Researcher: The target is a WYL domain-containing protein from Burkholderiales, possibly a single domain of it: MKTEITEAISQMVTIELRYSGYIRTVEPHAYGRDKSGEEILRCFQVSGGSESGEVTGWKLLKVADAYAIQRTKTKFSPRPEYRRNDRAMQFMFCQL

The starting binder is a nanobody: EVQLQASGGGLVQPGGSLRLSCAASGITSSIIMTSWYRQAPGKQREVVATINDNGFTWYQDSVEGRFTISRDMAKNTVYLQMNSLKPEDTAVYFCNAHTYSGGWEEYWGQGTQVTVSS

Predicted complex (target, then binder):
Amino acid sequence: MKTEITEAISQMVTIELRYSGYIRTVEPHAYGRDKSGEEILRCFQVSGGSESGEVTGWKLLKVADAYAIQRTKTKFSPRPEYRRNDRAMQFMFCQL
Amino acid sequence: EVQLQASGGGLVQPGGSLRLSCAASGITSSIIMTSWYRQAPGKQREVVATINDNGFTWYQDSVEGRFTISRDMAKNTVYLQMNSLKPEDTAVYFCNAHTYSGGWEEYWGQGTQVTVSS
């Protein structure tokens, strides 16, 4: 469990991280463990790159593949389509 | 339905203080986050300060150390204490709340004018 992620969700601030060779800024909404035991992060990407070329939108990231995870000072609000109790997460560490 | 009543704006000299109030009524769901936004003429509306239901506060860099957001849970009221006011703080200030009850809902109060002028 990464404290930087739980703090970002609790404070509703964005995270900058490196994922699949891209630096990304994301709005973390939910953090937990899937049914296979992998830590996953439900987030909305607001800037940076991605392998798909889609630079904004919802992402479900494997936390093991995320590097240089750091909170920013940028405040975000919950996305209106976000729903609590993400079904991808067998165990919820924290959520908005 | 939640209704937000913002008040406390006015005209003040540089270096002065004002206290804004955002009173919430009609609450039928949990208020998760209350924010103050401001919009200066010709500018986009921007978030100034936020208080979450867990007590965490957030401030825009330009106001940190001068503004304090707080809440009175008994009155369902959120305050913005604005000290050391500068001309660049001149704007219409709006309160905003996010609630959750099976889905997210957002509510806006009417604006209150803050003018900082010598």

Where does it sit?

Modeller: The target's site includes a helix bearing I9, S10 and Q11, the adjoining M12 and V13, loop residues from K73 to R84, and L96. Numbering runs sequentially along each chain, with no antibody scheme. The structures and binding outcomes are all predictions, with no measurements behind them. Each round makes substitutions in the template, the best binder so far.

Researcher: Round 1 pairs Y100F with W104F in CDR3. What do the original residues touch?

Modeller: Y100 lies against target R84 and hydrogen-bonds to its backbone. W104 contacts target P78, Y82 and L96 and bonds to the Y82 backbone. Predicted affinity decreases sharply, and no reliable binding pose emerges. Phenylalanine can make neither hydrogen bond, which may matter, but this round cannot separate the substitutions.

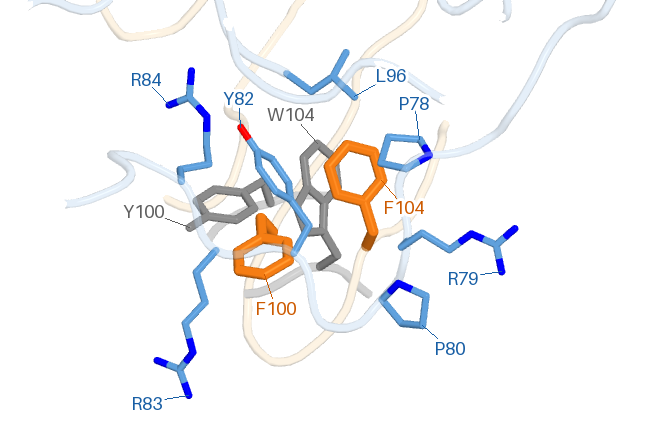
Y100F and W104F near target P78, Y82, R84 and L96, with old side chains gray, new ones orange and target residues blue. In every panel, a dashed line is a polar contact in that particular model; the text counts only contacts that most of the models share.

Researcher: What about M33Y with F56V in round 2?

Modeller: M33 in CDR1 touches target M12 and S77, while F56 in CDR2 rests against target Q11. This variant is expected to be a much stronger binder and becomes the template. Y33 meets target M12 and L96 and hydrogen-bonds to the I9 backbone, while V56 touches target S10. Tyrosine plausibly suits this spot because its ring covers nonpolar side chains while its hydroxyl reaches the main chain.

Elsewhere, binder V47 gains contact with target K75, binder T50 trades packing against that lysine for a hydrogen bond, and the binder's T57 backbone bonds to target Q11. A hydrogen bond from binder N54 to target S10 disappears, as does that from binder W58 to the target's K73 backbone.

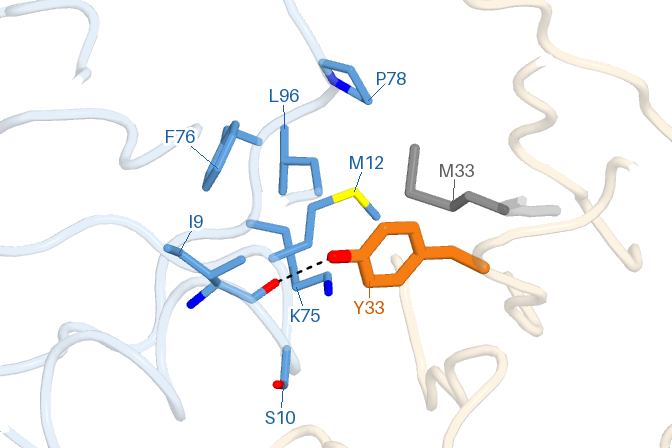
M33Y among target I9, S10, M12 and L96.

Researcher: Round 3 tries Y100D. What happens?

Modeller: In the template, Y100 lies along target R83 and R84, still bonded to the R84 backbone. The variant is predicted to bind far more weakly and cannot be placed with confidence. Aspartate complements arginine's charge, but probably lacks the reach and broad face of tyrosine.

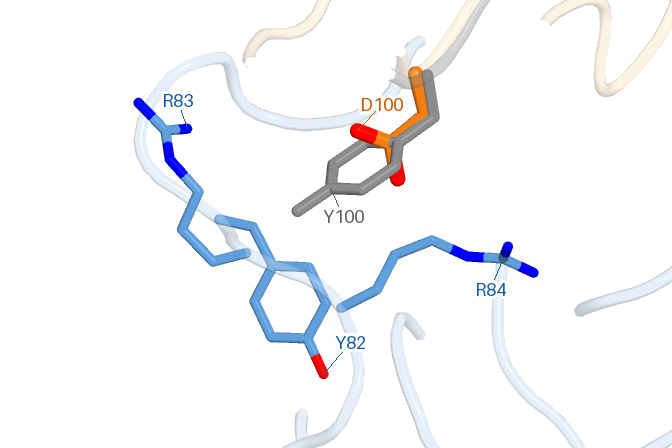
Y100D overlaid on the template's pose beside target Y82, R83 and R84.

Researcher: And Y100E in round 4?

Modeller: It replaces the same ring against the target's arginines. The result is far inferior by the score, with no dependable pose. A longer acid also falls short, suggesting that charge cannot replace tyrosine's fit.

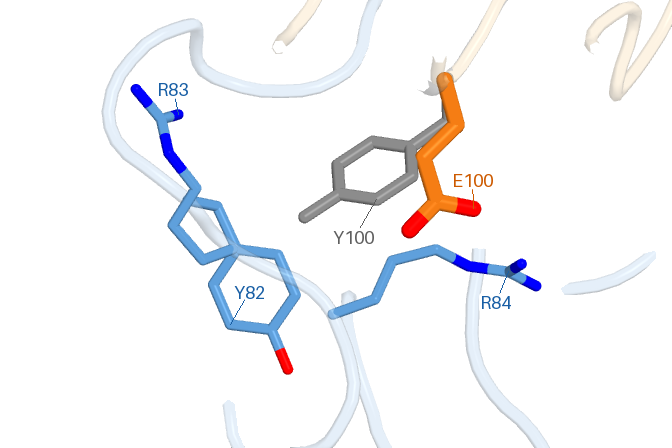
Y100E overlaid on the template's pose beside target Y82, R83 and R84.

Researcher: Round 5 combines W58Y and W104F. Where do those tryptophans sit?

Modeller: W58 covers target Q11, V13 and K75, and W104 now covers target P78, Y82, R84 and L96. Predicted affinity decreases greatly, leaving the new contacts uncertain. Smaller rings may cover too little surface, though either substitution could be responsible.

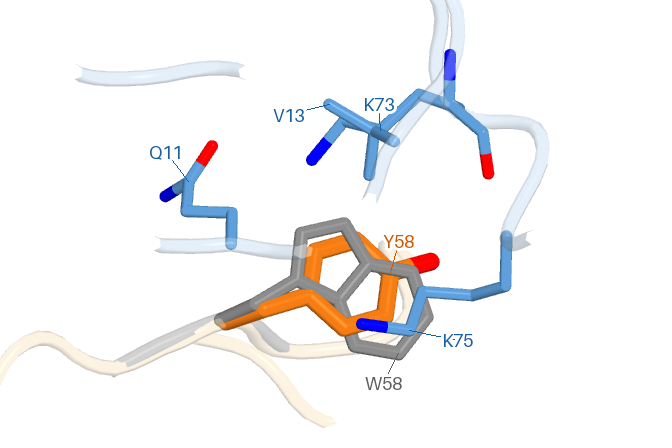
W58Y superimposed on the template's pose, with target Q11, V13, K73 and K75.

Researcher: How does Y33K fare in round 6?

Modeller: Y33 links the target's I9 backbone with its M12 and L96 side chains. With lysine, the design is expected to be a much weaker binder, and its placement is unresolved. A flexible, charged chain is probably a poor match for that nonpolar patch.

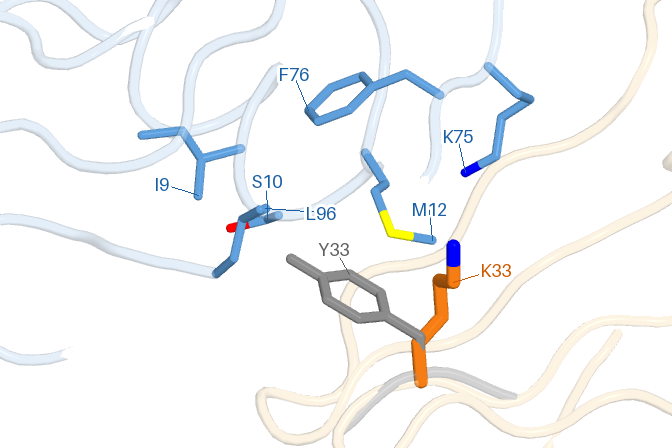
Y33K laid onto the template's pose near target I9, M12 and L96.

Researcher: Round 7 is V56F, restoring the starting residue. What follows?

Modeller: V56 touches target S10. Predicted affinity is essentially unchanged, so the template keeps valine. F56 also touches that serine, and binder W104 regains its bond to the target's Y82 backbone. This variant differs from the start only by M33Y, so that substitution appears to account for the gain in round 2.

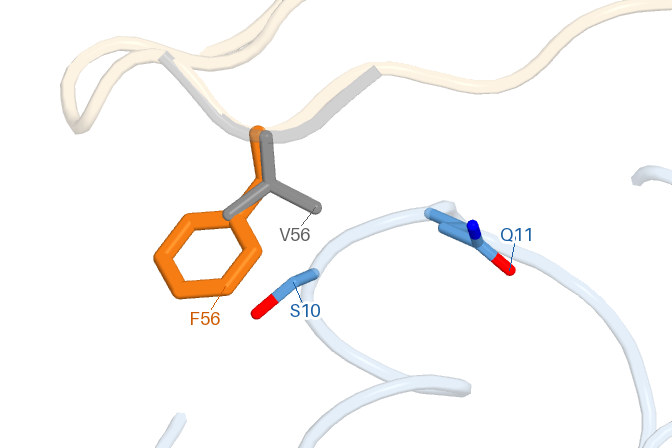
V56F beside target S10 and Q11.

Researcher: What does W104Y do in round 8?

Modeller: W104 spans target P78, Y82, R84 and L96. The tyrosine version is predicted to bind much more weakly, without a trustworthy pose. Being aromatic and able to donate a hydrogen bond seems insufficient, so tryptophan's larger fused rings may be what counts.

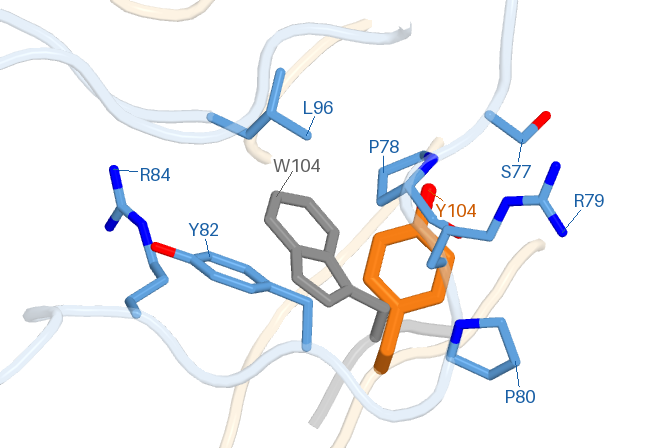
W104Y overlaid on the template's pose among target P78, Y82, R84 and L96.

Researcher: Round 9 takes Y100F alone. What is the result?

Modeller: Y100 has its ring against target R83 and R84 and its hydrogen bond to the R84 backbone. Predicted affinity decreases steeply, and no clear arrangement emerges. Only the hydroxyl has been removed, which points to that hydrogen bond as important. Its loss could also explain the aspartate and glutamate results.

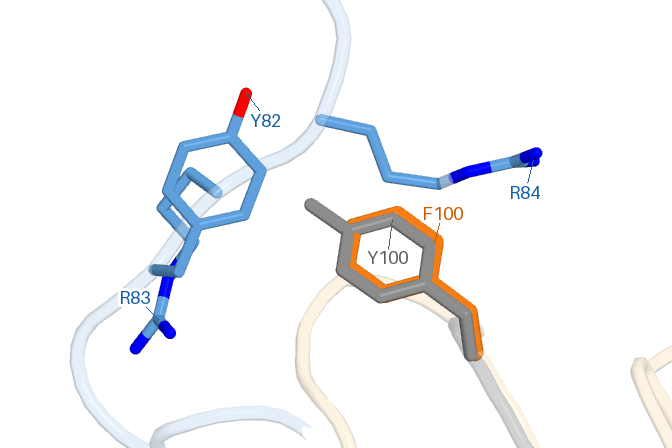
Y100F laid onto the template's pose next to target Y82, R83 and R84.

Researcher: And W104F alone, in round 10?

Modeller: This replaces the tryptophan lying across target P78, Y82, R84 and L96. By the score the variant is far inferior, and its contacts cannot be assigned. As with tyrosine, a single ring probably fills the site poorly. Each substitution from round 1 is therefore damaging by itself in this template.

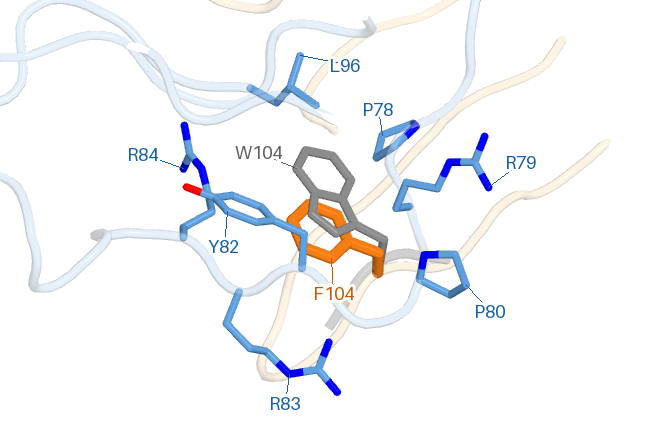
W104F superimposed on the template's pose, with target P78, Y82, R84 and L96.

Researcher: Round 11 makes Y59L in CDR2. What does that position do?

Modeller: Y59 hydrogen-bonds to target K73 through its own backbone. The leucine variant is predicted to bind more tightly and becomes the template. L59 keeps that bond, and binder W104 recovers its bond to the target's Y82 backbone. The same recovery brings no gain in round 7, so the contacts do not really explain this improvement.

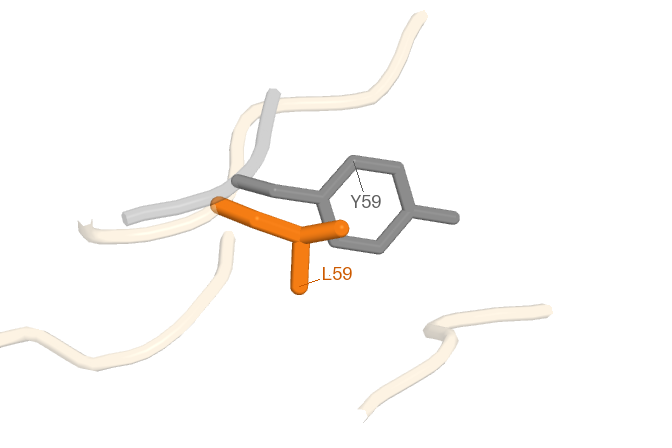
Y59L, with no target residue close enough to be drawn.

Researcher: What comes of T57D with Y100F in round 12?

Modeller: The T57 backbone bonds to target Q11, while Y100 retains its contacts with target R83 and R84. The pair is expected to give a far weaker binder, with no settled pose. Losing the tyrosine hydroxyl may be enough to explain that, so the effect of T57D remains unknown.

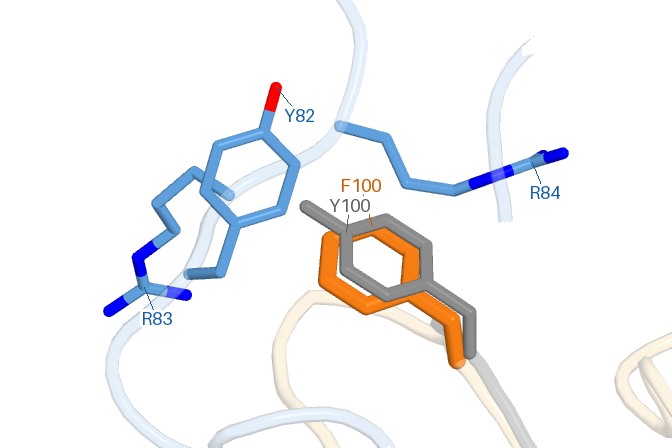
Y100F overlaid on the template's pose near target Y82, R83 and R84.

Researcher: Round 13 is N52S. How does it compare?

Modeller: N52 in CDR2 hydrogen-bonds to the target's S10 backbone. There is a large decrease in predicted affinity, and the binder's position becomes uncertain. Serine is also polar, but may be too short to make that bond.

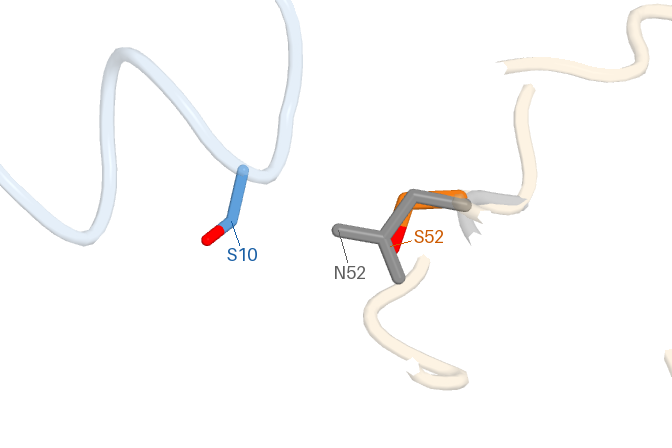
N52S laid onto the template's pose beside target S10.

Researcher: How about Y100L with G102I in round 14?

Modeller: Y100 lies against target R83 and R84 and bonds to the latter's backbone, while G102 bonds through its own backbone to target R83. This design is predicted to bind far more weakly and has no convincing pose. Leucine lacks the hydroxyl, and isoleucine may restrict a loop shape that glycine permits, but their effects are not separated.

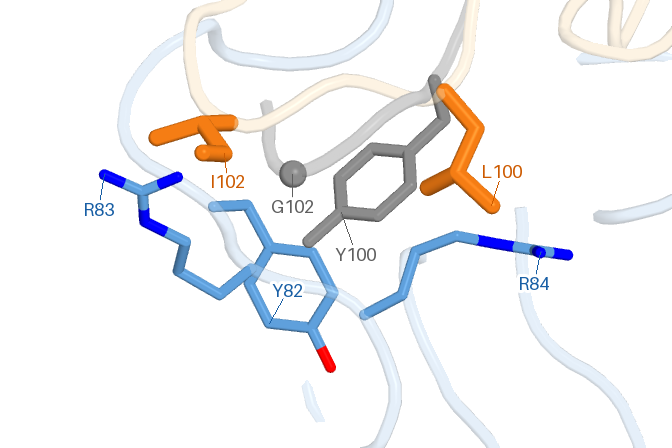
Y100L and G102I overlaid on the template's pose, with target Y82, R83 and R84.

Researcher: Round 15 brings N52F and G103R. What do they replace?

Modeller: N52 supplies the bond to the target's S10 backbone, and G103 only grazes target R83. The combination is much inferior by the score, with its geometry in doubt. Like serine, phenylalanine may fail to preserve asparagine's bond, and the added arginine could repel target R83. Neither explanation is isolated here.

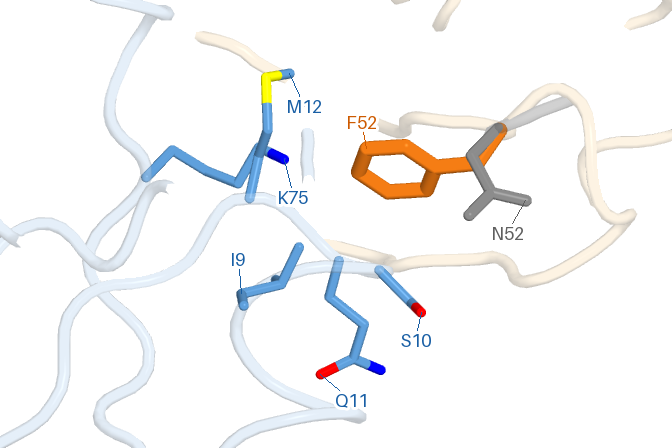
N52F superimposed on the template's pose near target I9, S10, Q11 and M12.

Researcher: And Y33L with Y100K in round 16?

Modeller: Y33 touches target M12 and L96 and bonds to the I9 backbone. Y100 touches target R83 and R84 and bonds to the R84 backbone. Predicted affinity decreases heavily, and no reliable contacts can be read. Both hydroxyls are gone and lysine brings positive charge toward the arginines, any of which could contribute.

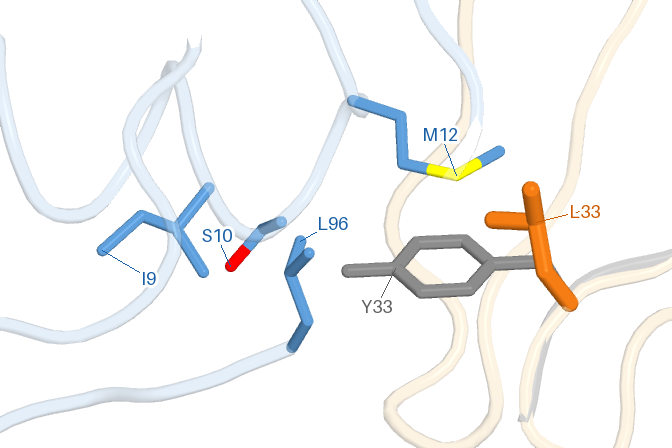
Y33L laid onto the template's pose among target I9, S10, M12 and L96.

Researcher: Which design is best overall?

Modeller: The round 11 template, carrying M33Y, F56V and Y59L, is predicted to bind far more tightly than the start, with a confidently modelled interface. Its sequence is: EVQLQASGGGLVQPGGSLRLSCAASGITSSIIYTSWYRQAPGKQREVVATINDNGVTWLQDSVEGRFTISRDMAKNTVYLQMNSLKPEDTAVYFCNAHTYSGGWEEYWGQGTQVTVSS

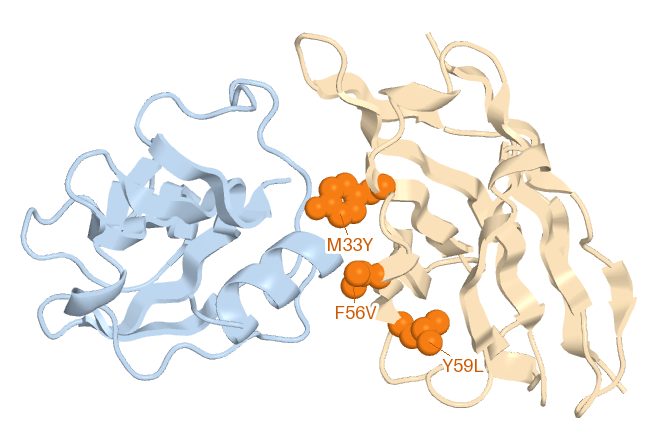
The final complex, with the target pale blue, the binder pale orange and side chains that differ from the start as orange spheres.

Researcher: What does this target want from a binder?

Modeller: The predictions favor aromatic side chains that cover target surface while hydrogen-bonding to its backbone. That means tyrosine at binder position 33 for target I9, M12 and L96, tyrosine at 100 for target R83 and R84, and tryptophan at 104 across target P78, Y82, R84 and L96. They also favor asparagine at 52 for the target's S10 backbone and, for unclear reasons, leucine at 59. Position 56 accepts valine or phenylalanine.

In the final model, binder W58 covers target Q11, V13 and K75, binder H98 meets target S77 and P78, and binder D61 and E64 form salt bridges with target K73, though none of these is varied alone. The predictions argue against smaller rings at 104, lysine at 33, serine at 52, and giving up the tyrosine hydroxyl at 100, even for an acid that seems to complement the nearby arginines.